Designing a minibinder against a LexA family protein

A leucine on one strand of our target lies between two large aromatic side chains of the binder, a tryptophan from one helix and a phenylalanine from the next. The target is a LexA family protein from Enterobacteriaceae, possibly a single domain of it, and the binder is a helical miniprotein of 64 residues. Every structure and binding outcome you will meet here comes from computation, not from measurement.

Here is the target: AEFEGKLVTNMRRVPVISWVQAGQFTECRAAEVFSEVDKWVDTSLKIGDNSFALEVKGDSMTNPNGLPTIPEGATVIVDPDAEPRHGKIVIARLDGTNEATVKKLVIDGPQKFLVPLNPRYPNIPINGNCLIIGVVKGVHYEL

Here is the starting binder: MSLREIKERTKEEVGKYLEGSQRRWFERQVDRVFELLDPEDGPRQYLFLMREFGKIALRRALER

The predicted pose of the binder on its target:
Amino acid sequence: AEFEGKLVTNMRRVPVISWVQAGQFTECRAAEVFSEVDKWVDTSLKIGDNSFALEVKGDSMTNPNGLPTIPEGATVIVDPDAEPRHGKIVIARLDGTNEATVKKLVIDGPQKFLVPLNPRYPNIPINGNCLIIGVVKGVHYEL
Amino acid sequence: MSLREIKERTKEEVGKYLEGSQRRWFERQVDRVFELLDPEDGPRQYLFLMREFGKIALRRALER
């Protein structure tokens, strides 16, 4: 591969979608629906073809005690094909809601939680009450 | 009917109404439910998954 080919193949474009669209991920028809999106972000992350981006609202993932932190206005890159494991930041939709949320997945023996990085917000027990949409693979923030 | 048979039939009977990456994603979610085999949360997670994808499958079956 020539120099130009390597540069092109190192970058991926992912569509920026809404939190409602993320929450309704199960109803996505095809990748072409995402191609109608007006906003895209480029990333060099190794991610699956079905990856997308979300712009963070609110401060539930703003960690006053250090890292990791995901401040309001950051863009998260989400891979729905990545395996959700303890300690990963995930996109999930709770039963009875229509918008996705971003939280840390915590597994402690038989107990599982969705944990905001901001301790002012409550942990949410997982007990068959949510769908894990995908795993956050990266956070982009522009000043 | 064994758990393995239930898993495979779920993937086939619902999955046949799903396409491409949606089907693959669904099948992986089914696999996760049966791999964990949590006696309290497993059935709830299974029913939640069926509710989400079952409505899609029914809609598409009616369109056929």

That leucine is the target's Leu131. From the binder's second helix, Trp25 rests on it and on target Phe25, Thr26, Pro80 and Ile133. From the third helix, Phe48 covers its other neighbours, and salt bridges lie around the edges. Each variant makes one or more swaps in the incumbent, the best binder so far, and is compared with it.

1. We begin with R32N+R44N+F48Y. Binder Arg32 forms a salt bridge with target Glu83 and leans on Pro84. Arg44 hydrogen-bonds to the backbone of target Asn127 and rests on Gly128, while Phe48 lies across target Asp95, Asn129, Cys130 and Leu131. The predicted effect is strongly negative, and no reliable bound arrangement emerges. Shortening two arginines may remove useful reach and charge, and a hydroxyl may crowd the ring's site, but we cannot separate the three.

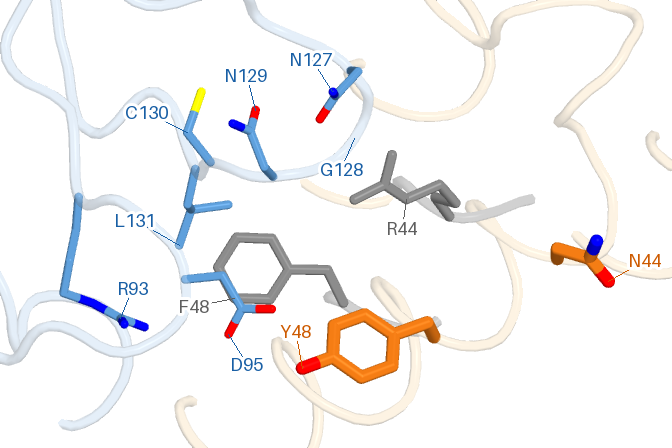
F48Y and R44N, overlaid on the earlier pose near target Asp95, Asn127 and Leu131, with old side chains gray, new ones orange and target residues blue. These views use one predicted model apiece and draw its polar contacts as dashes; the text goes by what most predictions agree on, which may be fewer bonds.

2. Now take D41E, on the third helix, where the binder's aspartate rests against target Asn127. Predicted affinity increases, and this variant becomes the incumbent. Glu41 keeps that contact and adds a salt bridge to target Lys112. The extra methylene plausibly brings the negative charge within reach of the lysine.

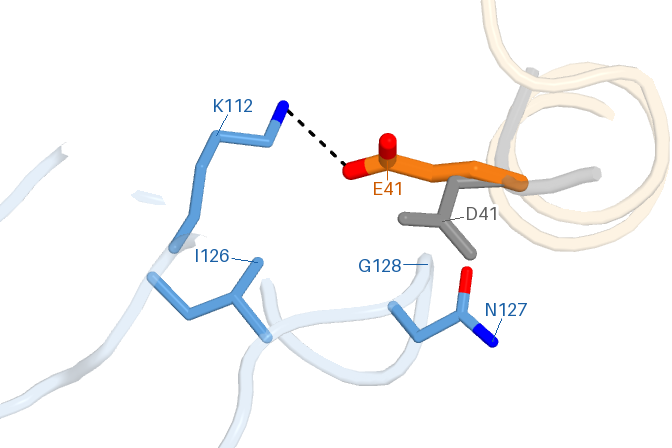
D41E beside target Lys112, Ile126, Asn127 and Gly128.

3. Consider V33N+R44Y+E52M. Binder Val33 has no consistent partner, Arg44 hydrogen-bonds to target Asn127 and lies against Gly128, and Glu52 pairs with target Arg93. The modelled interface deteriorates sharply, leaving no dependable pose to inspect. Two charged residues with polar partners have gone at once, and either loss could matter.

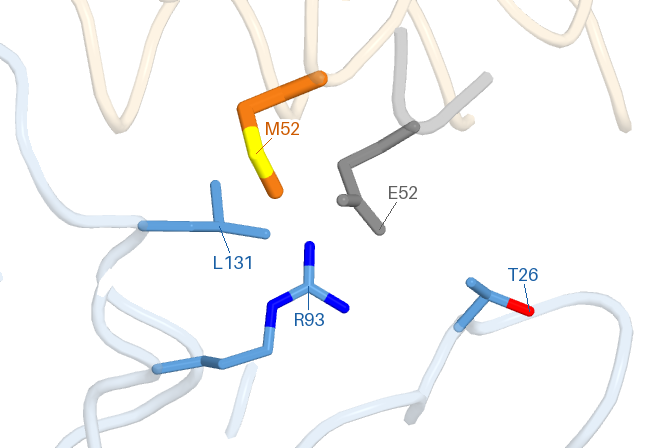
E52M with target Thr26, Arg93 and Leu131.

4. V33N+E35R+E52M keeps two of those swaps and changes the third. Neither Val33 nor Glu35, on the binder's second helix, touches the target steadily, and Glu52 has its salt bridge to target Arg93. Here the modelled interface improves, and we carry all three swaps forward. Asn33 settles against target Leu131 and Ile132 and hydrogen-bonds to the backbone of Ile132. Arg35 pairs with target Glu83, and Met52 lies along Arg93. Binder Gln29 and Arg32 also gain backbone hydrogen bonds, to target Pro80 and Asp81 respectively, while Arg44 loses its bond to the Asn127 backbone. An amide suits exposed strand backbone and an arginine suits an acidic loop, though the gain belongs to the three swaps together.

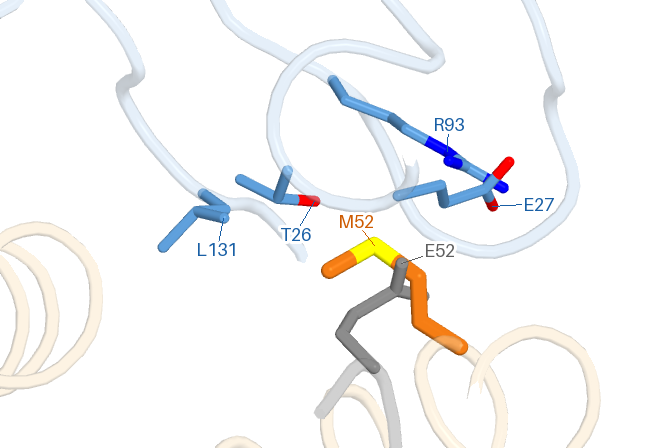
E52M among target Thr26, Glu27, Arg93 and Leu131.

5. What does R44Y do alone? The binder's arginine still hydrogen-bonds to target Asn127 and rests on it and Gly128. Predicted affinity decreases steeply. The tyrosine only grazes those two residues, and binder Trp25 loses its hydrogen bond to the backbone of target Pro80. This long, rigid ring seems unable to place a polar group where the loop can use it, which may also account for variant 3.

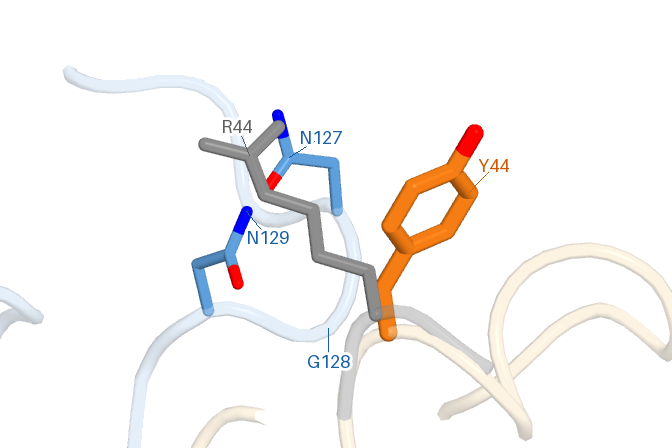
R44Y next to target Asn127, Gly128 and Asn129.

6. With E41D we shorten the binder glutamate that pairs with target Lys112 and touches Asn127. Predicted affinity is essentially unchanged, so the incumbent keeps Glu41. The aspartate still touches Asn127, but the salt bridge goes, as does a hydrogen bond from the backbone of binder Leu36 to Lys112. The bridge that came with a gain in variant 2 thus looks dispensable now, perhaps because the interface has acquired other supports.

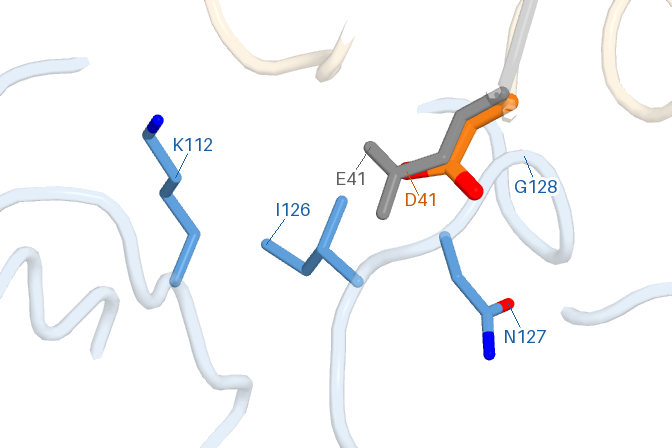
E41D beside target Lys112, Ile126, Asn127 and Gly128.

7. Next comes R44H+F48Y+R60G. Binder Arg44 sits on target Asn127 and Gly128, Phe48 spans target Leu94, Asp95 and Asn129 through Leu131, and Arg60 merely brushes target Glu27, Cys28 and Arg29. The predicted effect is large and negative, with no trustworthy complex. F48Y has now appeared in two such variants, but always in company, so it is only a suspect.

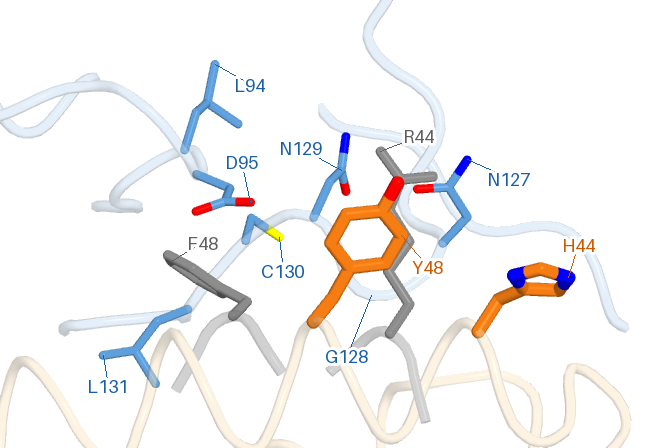
F48Y and R44H with target Leu94, Asp95 and Asn127 through Leu131.

8. In Q22L+E41K+F53L, we replace the binder's Gln22, which lies against target Cys28 and Arg29, its Glu41, which pairs with target Lys112, and its Phe53, which rests on target Thr26. The modelled interface deteriorates so far that the binder has no settled placement. A lysine facing Lys112 could be repelled, but either new leucine could also be responsible.

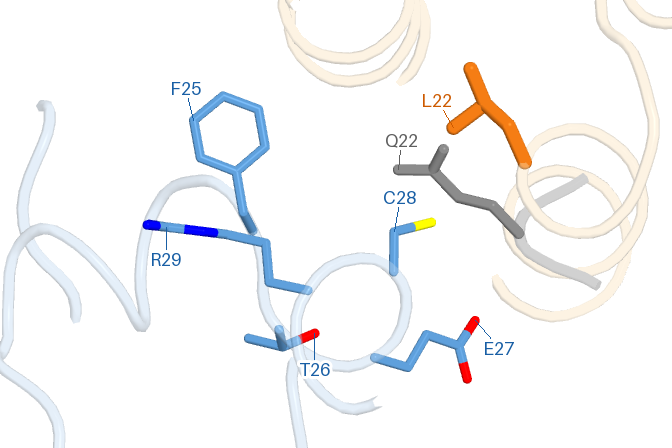
Q22L near target Phe25 through Arg29.

9. R60I changes one residue near the end of the third helix, an arginine that makes only glancing contact with target Glu27, Cys28 and Arg29. Predicted affinity decreases greatly, and the pose becomes uncertain. Those faint contacts do not explain the result. Longer-range charge effects, or a branched side chain disturbing the helix, are possibilities.

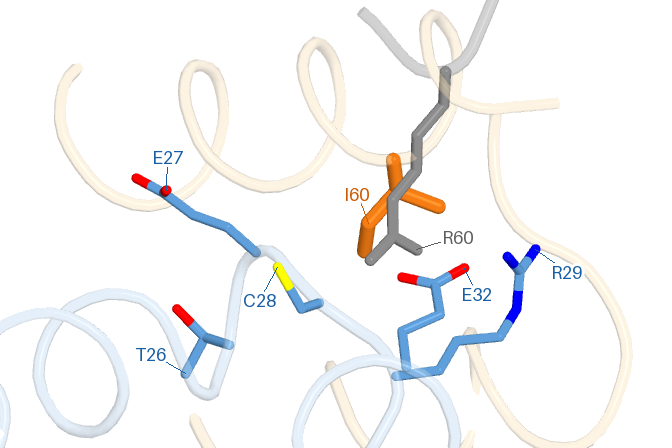
R60I, overlaid on the earlier pose, with target Thr26 through Arg29 and Glu32.

10. N33V restores the starting residue where the binder's asparagine touches target Leu131 and Ile132 and bonds to the Ile132 backbone. The predicted effect is heavily negative, with no convincing bound structure. Valine's side chain cannot make that hydrogen bond, which is the likely reason. The starting binder did dock with valine here, so this dependence seems to belong to the remodelled interface.

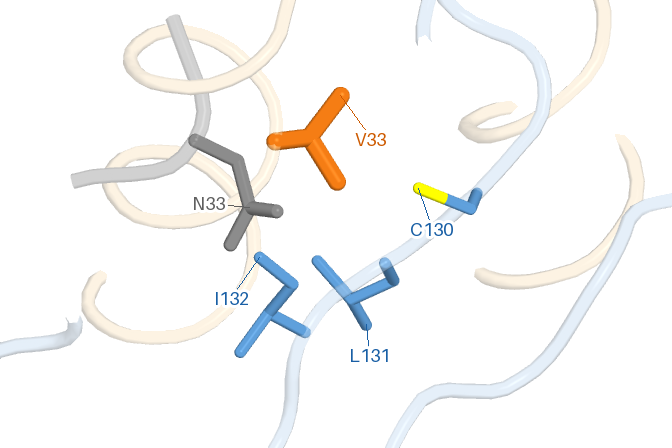
N33V, overlaid on the earlier pose, against target Cys130, Leu131 and Ile132.

11. Now look at N33F+L36Y+E41T. Binder Asn33 holds the backbone of target Ile132, Leu36 touches target Ile107 and bonds through its own backbone to Lys112, and Glu41 pairs with that lysine. The modelled interface deteriorates severely, and no clear pose remains. Losing the asparagine's amide may be enough, although two new aromatic rings could also crowd the site.

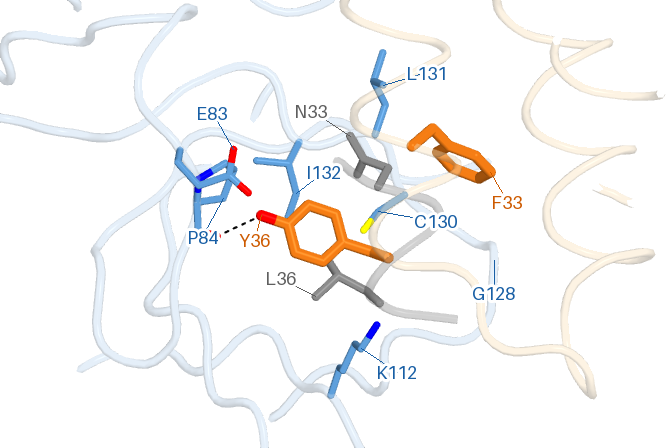
L36Y and N33F among target Pro84, Lys112, Leu131 and Ile132.

12. F53L, by itself, replaces the binder ring that rests on target Thr26. Predicted affinity decreases by a wide margin, and the binder cannot be placed reliably. This swap could therefore account for variant 8. Leucine may fit its surroundings awkwardly, but one contact with a threonine says little about why.

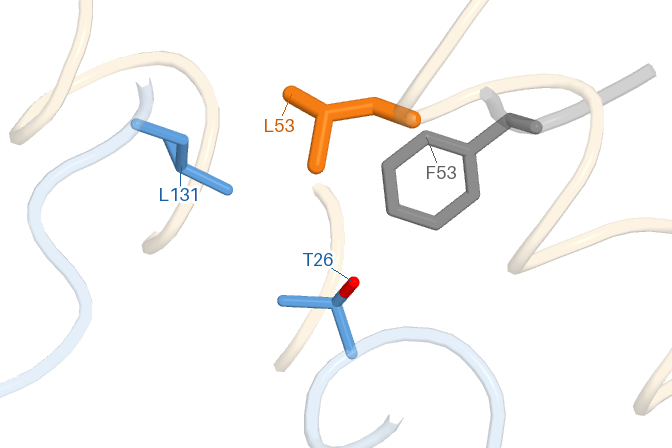
F53L, overlaid on the earlier pose, with target Thr26 and Leu131.

13. L36I exchanges isomers at the binder position that touches target Ile107 and offers its backbone to Lys112. The predicted effect is about neutral, and Leu36 stays. Isoleucine touches target Ile107 and Ile126. Binder Gln29 shifts from target Pro80 to Thr26 and the Ile133 backbone, while Trp25 loses its Pro80 hydrogen bond and Ile133 contact. This hydrophobic patch apparently accepts either shape, with gains and losses balancing.

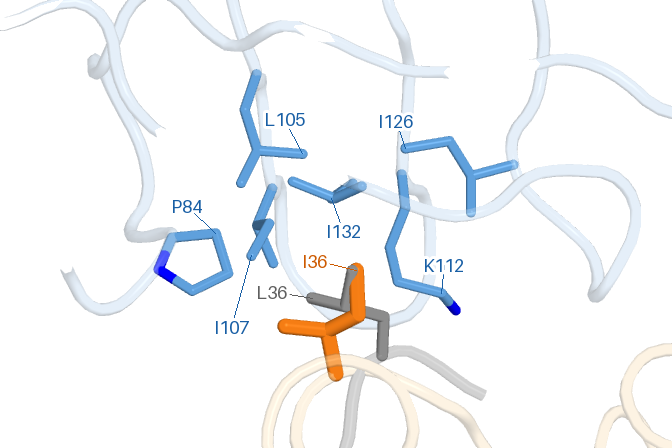
L36I among target Leu105, Ile107, Lys112 and Ile126.

14. E41D+R44H+F53G alters three positions on the third helix. Binder Glu41 pairs with target Lys112, Arg44 bonds to target Asn127 and rests on Gly128, and Phe53 touches target Thr26. Predicted affinity increases, giving us a new incumbent with all three swaps. His44 hydrogen-bonds to target Asp95 and the Asn127 backbone, and lies on Gly128 and Asn129. Asp41 retains only Asn127, and Gly53 has no steady contact. Elsewhere, binder Gln29 gains the target's Ile133 backbone, Leu36 reaches Leu105 and Met52 reaches Leu131, while a few contacts lapse, including that of Trp25 with Ile133. Histidine's compact polar ring may suit this loop, and removing the side chain at 53 may let the helix settle in a way leucine does not. Neither swap is tested alone, but we do learn that His44 can be accommodated and Phe53 is not indispensable.

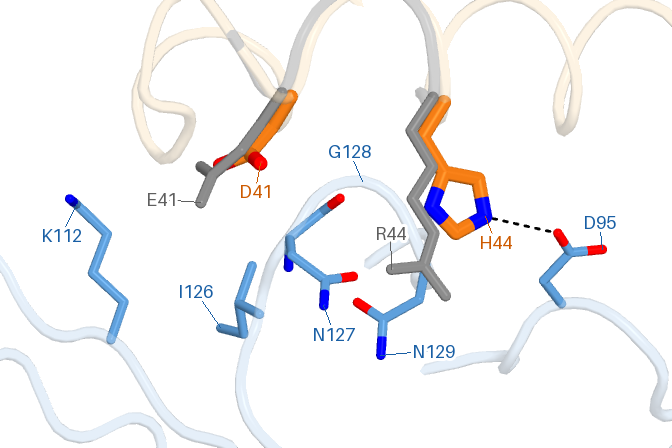
R44H and E41D with target Asp95, Lys112, Asn127, Gly128 and Asn129.

15. Take Q29N+N33V+D41E. Binder Gln29 bonds to the backbone of target Ile132 and Ile133, Asn33 bonds to that of Ile132, and Asp41 touches target Asn127. The predicted effect is strongly negative, and the docking is unresolved. Shortening one amide and removing the other probably weakens the hold on the strand. Glu41, comfortable in earlier incumbents, is a less likely cause.

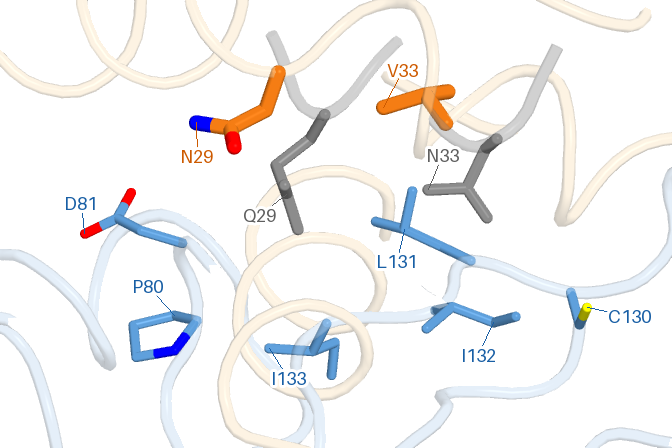
N33V and Q29N, overlaid on the earlier pose, near target Pro80 and Leu131 through Ile133.

16. Q29N+N33V+L36Y changes the same two binder amides on the target's Ile132 and Ile133, together with Leu36, which now rests on target Leu105. The modelled interface deteriorates drastically, again without a credible pose. Since N33V alone was so costly in variant 10, we cannot judge the other two swaps from this.

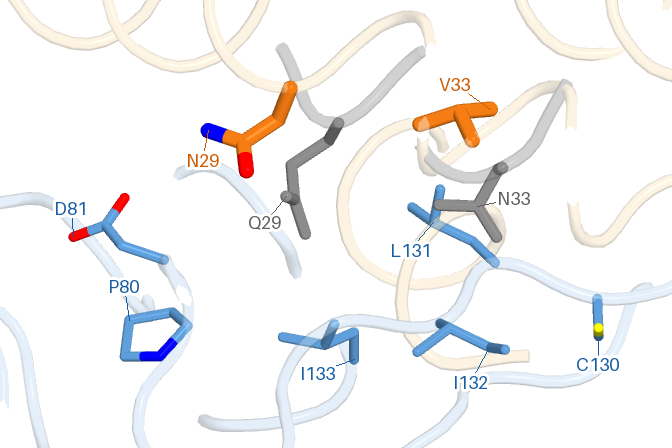
Q29N and N33V, overlaid on the earlier pose, with target Asp81, Leu131, Ile132 and Ile133.

The best design overall is variant 14. It differs from the start by V33N+E35R+R44H+E52M+F53G, with position 41 back at aspartate. Its modelled interface is confident, and its predicted binding is far better than the starting binder's.

Its sequence is: MSLREIKERTKEEVGKYLEGSQRRWFERQVDRNFRLLDPEDGPHQYLFLMRMGGKIALRRALER

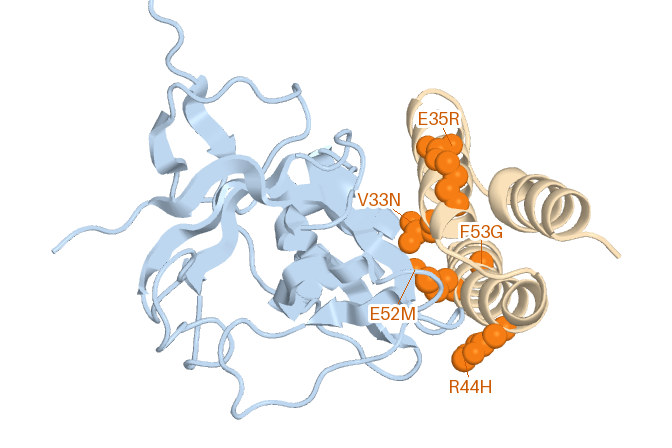
The whole final complex, with the target pale blue, the binder pale orange and side chains that differ from the start as orange spheres.

So what does this target want? The predictions favor amides at binder positions 29 and 33, reaching the backbone of target Ile132 and Ile133, with the firmest evidence for Asn33. Around them, the favored design covers target Leu131 with Phe48, Leu49 and Met52, and sets Trp25 against target Phe25 and Pro80. Position 36 takes leucine or isoleucine.

At the edges, the predictions favor complementary polar groups. Binder Arg28, Arg32 and Arg35 face target Asp81 and Glu83, Arg51 pairs with Asp95, Arg59 with Glu27, and Asp38 with Lys112, though none of these pairs is tested alone. Position 44 suits histidine or arginine beside the target's Asn127 loop, and position 41 accepts either acid.

The swaps to avoid on these predictions are valine in place of Asn33, tyrosine at 44, leucine at 53 and isoleucine at 60, each of which is costly by itself. Tyrosine at 36 or 48 and lysine at 41 remain suspect, having been seen only alongside other swaps.